# Side-chain choices in a minibinder against GemA

The starting design is a 66-residue minibinder that rests two of its helices against a helical surface of the GemA protein.

Target sequence: MRRKPLDPAKVRLVQVARKRLGLTDDDYRNILMRVGGVSSSRDLTAEAFRELMELFAKLGFQSDANRTNLGRRPGFATAGQVAAIRRLWAEYTEGTGTETQLGHWLERTWRVSALRFLPEKDARSAVIILKNMVTRKTRP

Starting design: SNEAVGMALAISWLMLIAALEAGEEDLDKVFEKIALKVAEETKGMMSDEEAKREVDSFRNDFENFQ

The two are predicted to dock like this:
Amino acid sequence: MRRKPLDPAKVRLVQVARKRLGLTDDDYRNILMRVGGVSSSRDLTAEAFRELMELFAKLGFQSDANRTNLGRRPGFATAGQVAAIRRLWAEYTEGTGTETQLGHWLERTWRVSALRFLPEKDARSAVIILKNMVTRKTRP
Amino acid sequence: SNEAVGMALAISWLMLIAALEAGEEDLDKVFEKIALKVAEETKGMMSDEEAKREVDSFRNDFENFQ
Repeated sequence: MRRKPLDPAKVRLVQVARKRLGLTDDDYRNILMRVGGVSSSRDLTAEAFRELMELFAKLGFQSDANRTNLGRRPGFATAGQVAAIRRLWAEYTEGTGTETQLGHWLERTWRVSALRFLPEKDARSAVIILKNMVTRKTRP
Repeated sequence: SNEAVGMALAISWLMLIAALEAGEEDLDKVFEKIALKVAEETKGMMSDEEAKREVDSFRNDFENFQ
């Protein structure tokens, strides 16, 4: 069974959107797999392409001022998980930790550039890991 | 503002997608419409000149992607 490749102009648009969002290769591959079940945008169906571009639009509309209102983004960390990670990071760093430092930790451990790109399963693990880090720091 | 820039990108993406789906071949016309819509939607958030620069930047990325 053969599938027609996605229109090259649409493939190009996906790549432009990826660049404008600042997605790392890992961010992009994870999103592409979750939305379209493919490893290349050339293999997207027209429906999956439209879903992907709608998701990219939502991700691009999320500003730093709106980070606490990340809302429901299927496949990504929930608002509750995001809040928990930020709270635990603040506890671990005793209030001195920055979003930049958190971003570095996320990149090293999960290969994502920001909390908004962290998959839900990885957010679950991050919460557990951070809880353990906080507990070990506060033990006599 | 990062919010205005994000809005400009979202509008540009969605309108370009719609134009491609419709088979529009005149990109000058397409991007003229995009620029007008972005300026309208970002009024009070960025200047018309800033809005135009954001759309022109997006167009340049689209047309010159390797």

Binder helix 1 lays M7, A10, W13 and I17 across a largely hydrophobic patch that includes target L13, F49, M53, A57 and F61. Helix 3 and the tail after it bring binder F58, D61, F62 and F65 against the stretch from target R12 to R20, where basic side chains flank V16.

No binding measurements enter into this account, and every structure and effect is a prediction. Each candidate is compared with the parent sequence, meaning the best design up to that point.

## M7F

Binder M7, early in helix 1, lies against target F61. With phenylalanine here, the candidate is expected to bind about as well as the parent sequence, so M7 stays. The new ring touches the same F61, and binder W13 picks up target L13. Pairing two aromatic rings apparently offers little over flexible methionine.

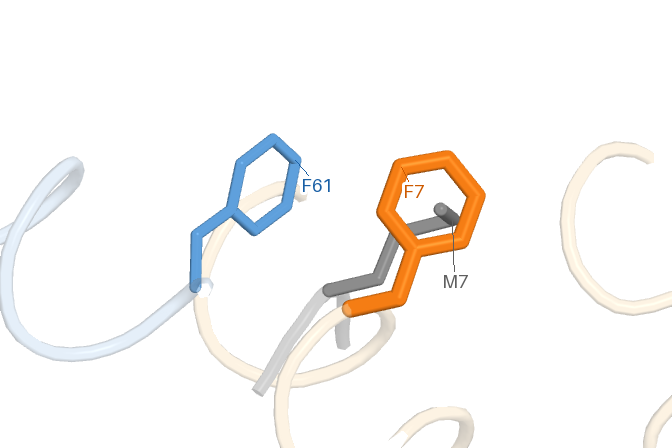
M7F beside target F61, with the old side chain in gray, the new one in orange and target residues in blue. Dashes in these pictures mark polar contacts in a single prediction; only those that persist from model to model count as bonds in the text.

## W13N

The tryptophan at binder position 13 spans target A17, L21, M53, F56 and A57, and this mutation trades it for a small amide. Predicted binding is essentially unchanged, and the parent sequence is kept. The candidate cannot be placed reliably on the target, so its contacts are unknown. Still, the result hints that the big ring contributes less than its footprint suggests.

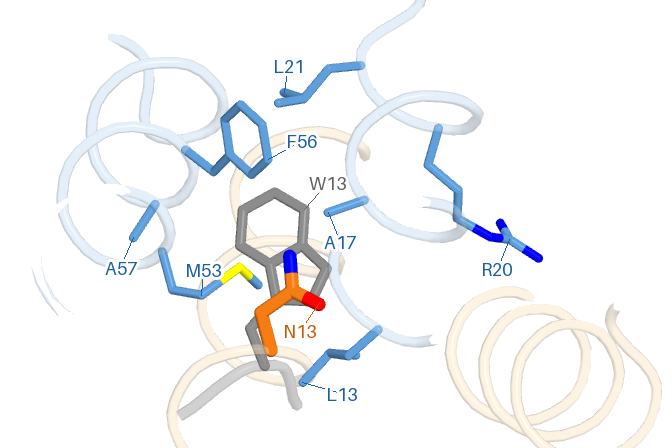
W13N among target L13, A17, R20, L21, M53, F56 and A57.

## E21S

Near the end of helix 1, binder E21 forms a salt bridge with target K10. Substituting serine is expected to give a weaker binder, and E21 is retained. No dependable pose emerges, but serine is short and neutral, so losing the reach to a positive charge is a plausible cause.

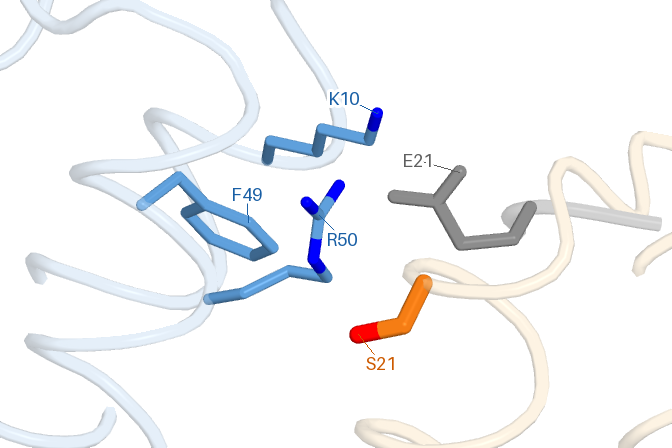
E21S with target K10, F49 and R50.

## D61P

Binder D61 in helix 3 touches target V16 and pairs with both K19 and R20. The proline candidate is expected to be a weaker binder and is set aside. Its position on the target is uncertain. Proline removes the negative charge and lacks the backbone NH that a helix uses for hydrogen bonding, and either could be responsible.

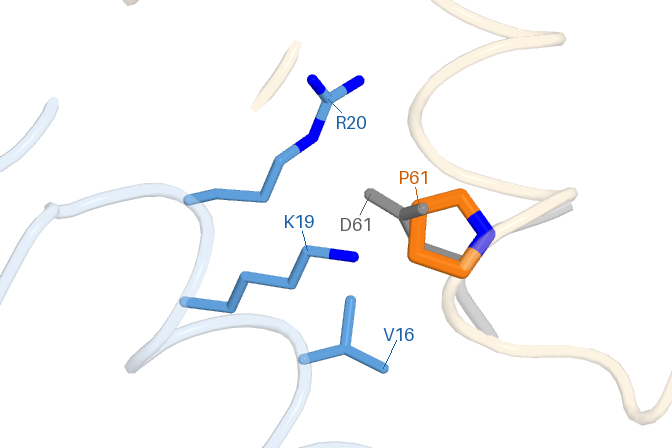
D61P laid onto the earlier design's pose, near target V16, K19 and R20.

## I17E

Binder I17 sits in helix 1 against target L13, F49 and M53. With glutamate in its place, the design is expected to be a far stronger binder, and it becomes the parent sequence.

E17 still lies on F49 and M53, presumably through its methylene groups, but leaves L13. Elsewhere, binder W13 gains target R20, binder L14 gains target E54 and binder L20 gains target K10, while binder D61 loses its bridge to K19. E17 forms no salt bridge itself, so charge is not an established explanation. Isoleucine may simply fit awkwardly here, and replacing it may let the helix settle.

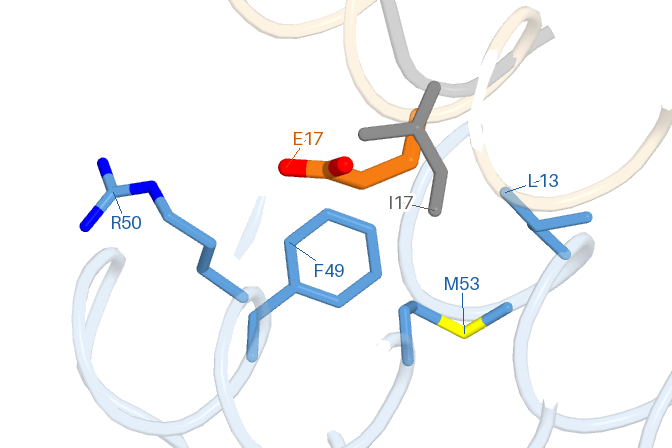
I17E with target L13, F49, R50 and M53.

## E21Y

In the parent sequence, which now carries I17E, binder E21 bridges to both target K10 and R50. Tyrosine here is expected to make a much weaker binder, so the mutation is dropped. There is no trustworthy pose to inspect. Since a small and a large neutral residue both fall short, the negative charge is probably what matters.

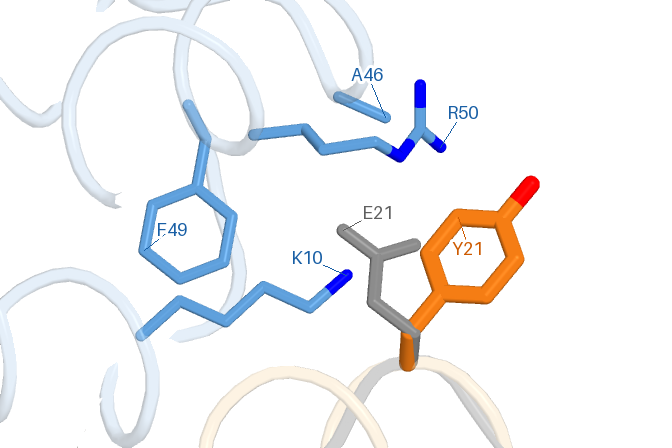
E21Y laid onto the earlier design's pose, with target K10, A46, F49 and R50.

## F58Y

Binder F58 in helix 3 rests on target L13 and V16, and tyrosine adds just one hydroxyl to its ring. A far weaker binder is expected, and F58 remains. The binding geometry is unresolved, though a hydroxyl in these nonpolar surroundings could crowd its neighbors or shed water without finding a hydrogen-bond partner.

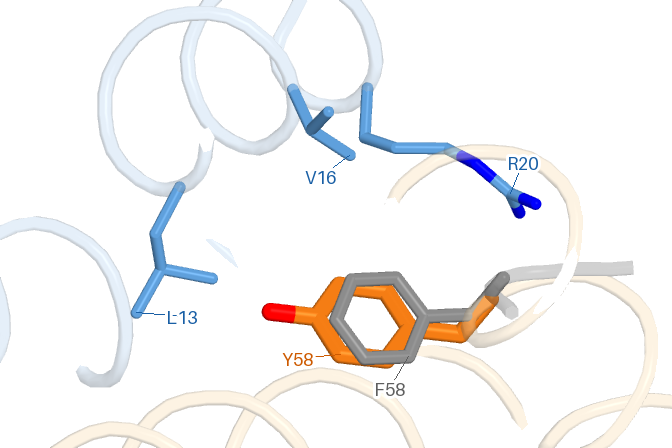
F58Y beside target L13, V16 and R20.

## F65I

In the binder's C-terminal loop, F65 lies across target R12, Q15 and V16. The isoleucine candidate is expected to be a weaker binder and is not carried forward.

I65 touches the same residues, and binder D61 regains its bridge to K19. However, binder W13 loses target R20 and binder L20 loses target L13. Isoleucine may give up the ring's broad surface while offering nothing to the polar groups along this edge.

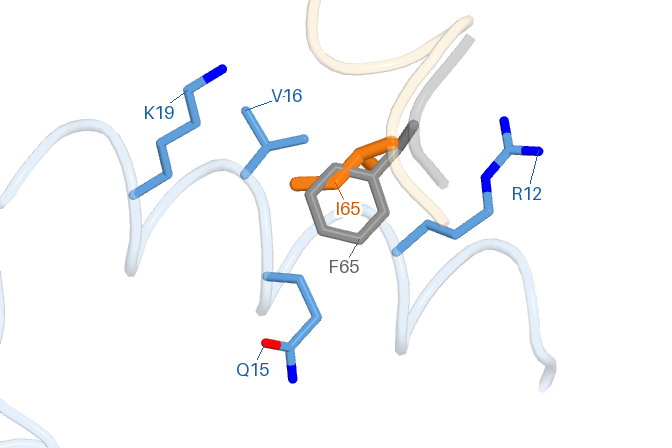
F65I with target R12, Q15, V16 and K19.

## D26G

Binder D26 lies in a loop after helix 1 and has no persistent contact with the target. Changing it to glycine is expected to yield a weaker binder, so aspartate stays. G26 makes no lasting contact either, and the interface does not explain the result. Extra backbone flexibility might make the binder's own fold less secure.

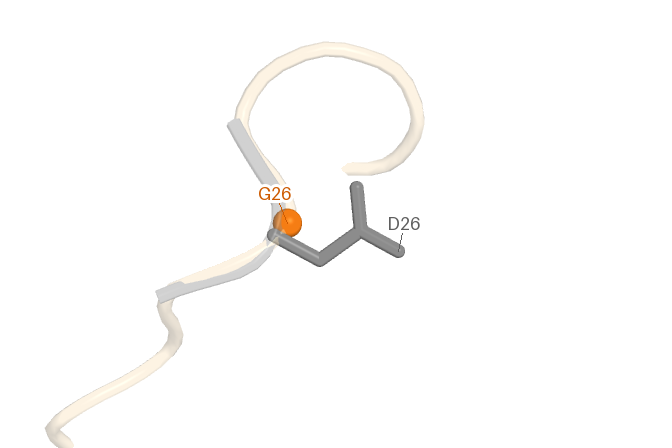
D26G, with no target residue near enough to be drawn.

## L16W

Binder L16 in helix 1 leans on target L13, and this mutation installs the much larger tryptophan. The candidate is expected to be a far weaker binder, leaving the parent sequence as it is. No clear bound arrangement is found. The indole ring is probably too bulky for the space beside L13.

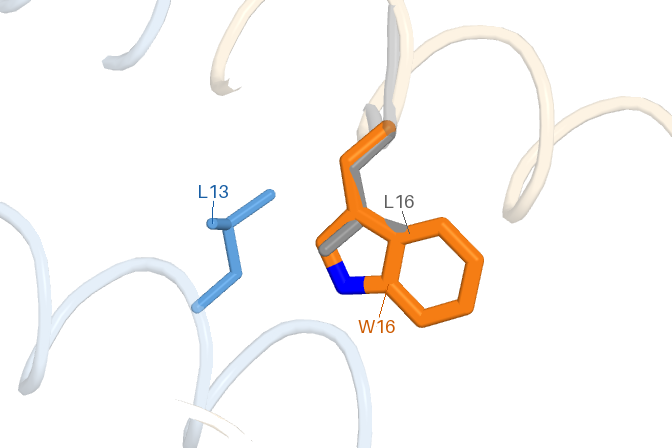
L16W laid onto the earlier design's pose, next to target L13.

## L20I

Binder L20, further along helix 1, nestles against target A9, K10 and L13. Its isomer isoleucine is expected to make a much weaker binder and is not adopted. Without a reliable pose, the reason is tentative. Volume and hydrophobicity hardly change, which points to shape: isoleucine branches next to the backbone, whereas leucine branches one carbon further out.

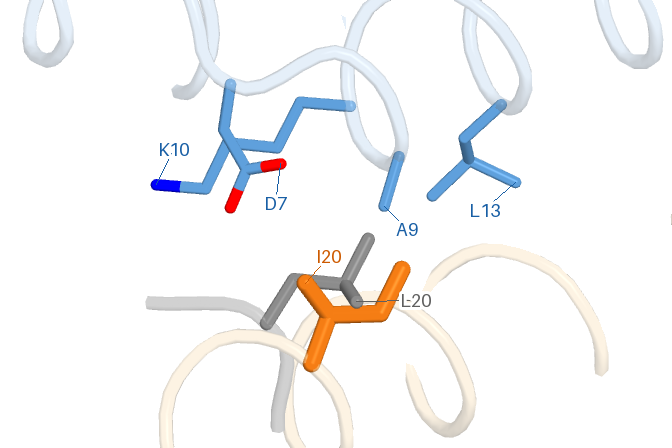
L20I with target D7, A9, K10 and L13.

## L20Q

The same binder leucine, with its contacts to target A9, K10 and L13, now becomes glutamine. This too is expected to be a far weaker binder, and L20 is kept. The placement is again uncertain. Glutamine avoids the early branch but has a polar tip, so the two candidates together suggest that the site needs both leucine's shape and its nonpolar surface.

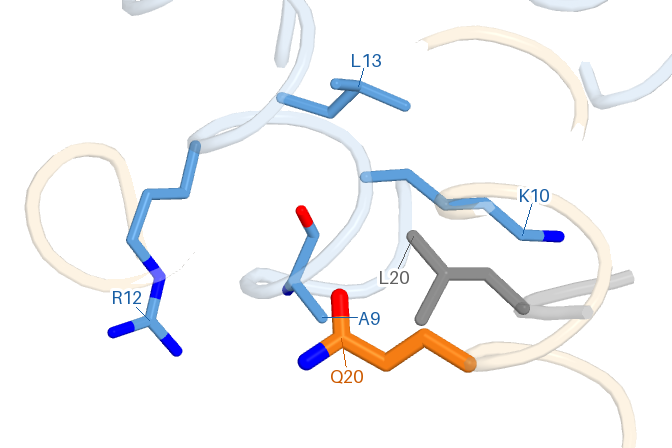
L20Q laid onto the earlier design's pose, with target A9, K10, R12 and L13.

## F65E

Here glutamate replaces binder F65, the loop residue covering target R12, Q15 and V16. The candidate is expected to be a stronger binder, making I17E+F65E the parent sequence.

E65 keeps those contacts and adds a salt bridge to target K19, while binder E21 loses its bridge to K10. Given the isoleucine result, a polar side chain likely suits this basic edge better than a greasy one. How much the new bridge itself contributes cannot be separated out from this comparison.

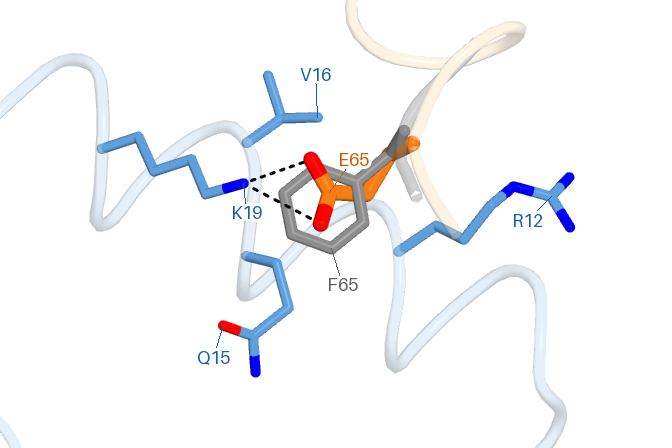
F65E with the old binder laid onto the new pose, showing target R12, Q15, V16 and K19.

## W13I

Binder W13 now reaches target A17, R20, L21, M53, F56 and A57. Swapping it for isoleucine is expected to produce a stronger binder, and the mutation joins I17E+F65E in the parent sequence.

I13 touches only A17 and M53, and the pose shifts. Binder L9 gains target L21, binder A10 gains target G60 and binder I11 gains target F61. In exchange, binder L14 leaves target E54, binder F58 leaves target L13, and the binder's own E54 loses a salt bridge to target R20.

A smaller side chain seems to let the early part of helix 1 lie closer to the target. That would also fit W13N, where the benefit of less bulk may be offset by putting an amide on a hydrophobic patch.

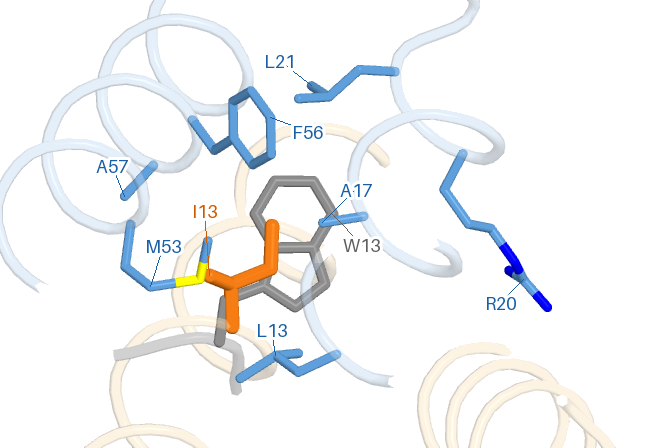
W13I among target L13, A17, R20, L21, M53, F56 and A57.

## L16V

Binder L16, still against target L13, is shortened to valine. The candidate is expected to be neither a stronger nor a weaker binder, so leucine stays. V16 keeps the contact, and binder F58 touches target L13 again. Set beside L16W, this suggests that the position tolerates trimming much more readily than enlargement.

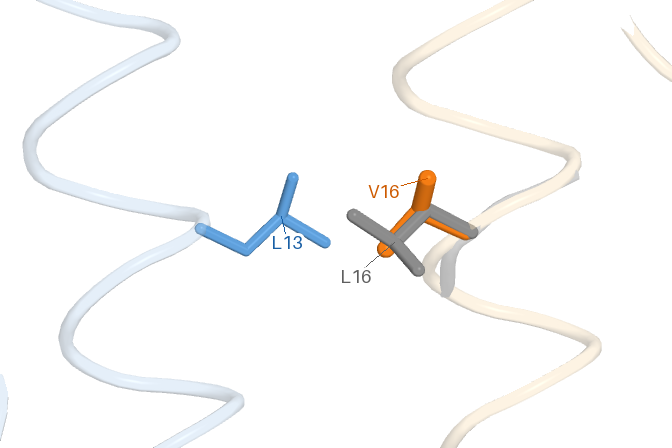
L16V next to target L13.

## E17V

Binder E17 lies on target F49 and M53, and valine takes away its charge and some of its length. Predicted binding holds about level, and the parent sequence keeps E17.

V17 touches the same pair, while target L13 gains binder F58 and loses binder L20. At least in this background, the carboxylate appears dispensable. The large gain from I17E may therefore owe more to removing isoleucine than to adding a charge, although the intervening mutations make the comparison indirect.

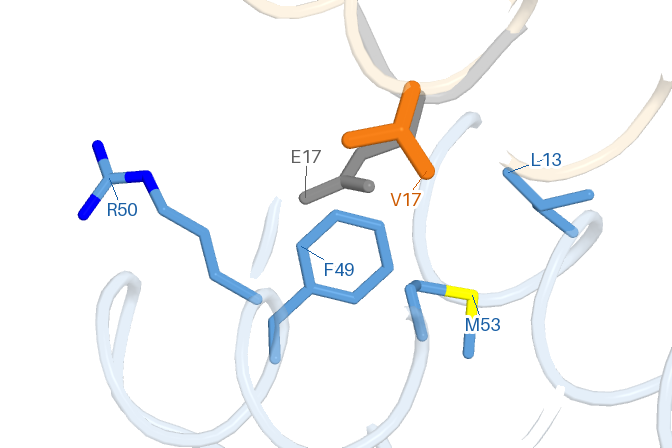
E17V with target L13, F49, R50 and M53.

## E65T

Binder E65 contacts target R12, Q15 and V16 and pairs with K19. With threonine instead, the design is expected to bind about equally well, and E65 is retained. T65 keeps only R12 and V16, while binder D61 takes over the bridge to K19. A small polar residue seems sufficient, perhaps because the nearby aspartate can satisfy the lysine.

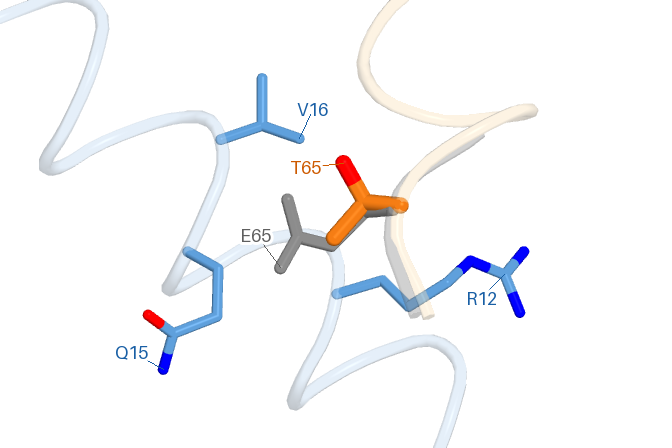
E65T with the old binder laid onto the new pose, showing target R12, Q15 and V16.

## W13I+I17E+F65E and what GemA wants from a binder

The best design in the series carries W13I+I17E+F65E. It is expected to be a far stronger binder than the starting design, and its interface is predicted with confidence.

Final sequence: SNEAVGMALAISILMLEAALEAGEEDLDKVFEKIALKVAEETKGMMSDEEAKREVDSFRNDFENEQ

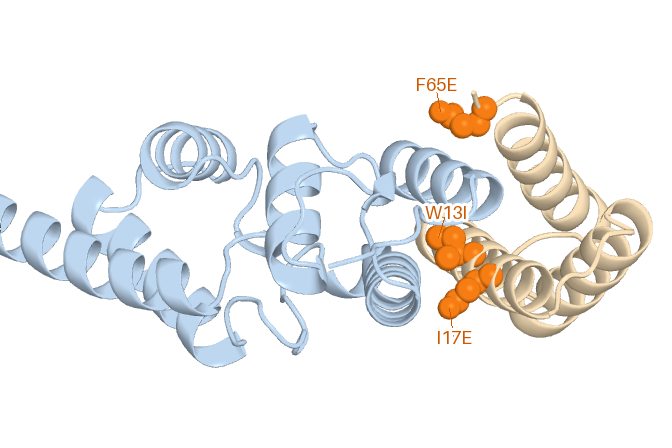
The whole final complex, with GemA in pale blue, the binder in pale orange and the side chains of W13I+I17E+F65E as orange spheres.

Along binder helix 1, the predictions favor moderately sized side chains that fit closely. Position 13 does best with isoleucine against target A17 and M53, and position 16 accepts leucine or valine against target L13. Position 17 can cover target F49 and M53 with either glutamate or valine. The more exacting nonpolar sites appear to be binder L20, against target A9, K10 and L13, and binder F58 in helix 3, against target V16.

Around this center, the predictions favor acidic or polar partners for the target's basic residues. That means glutamate at binder position 21 for target R50, aspartate at 61 for target R20, and glutamate or threonine at 65 beside target R12.

The binder substitutions they disfavor are tryptophan at 13 or 16, isoleucine at 17 or 20, added polarity at 20 or 58, a neutral residue at 21 and a hydrophobic one at 65. Proline at 61 and glycine at 26 also lower predicted binding, so the binder's backbone deserves care even away from the interface.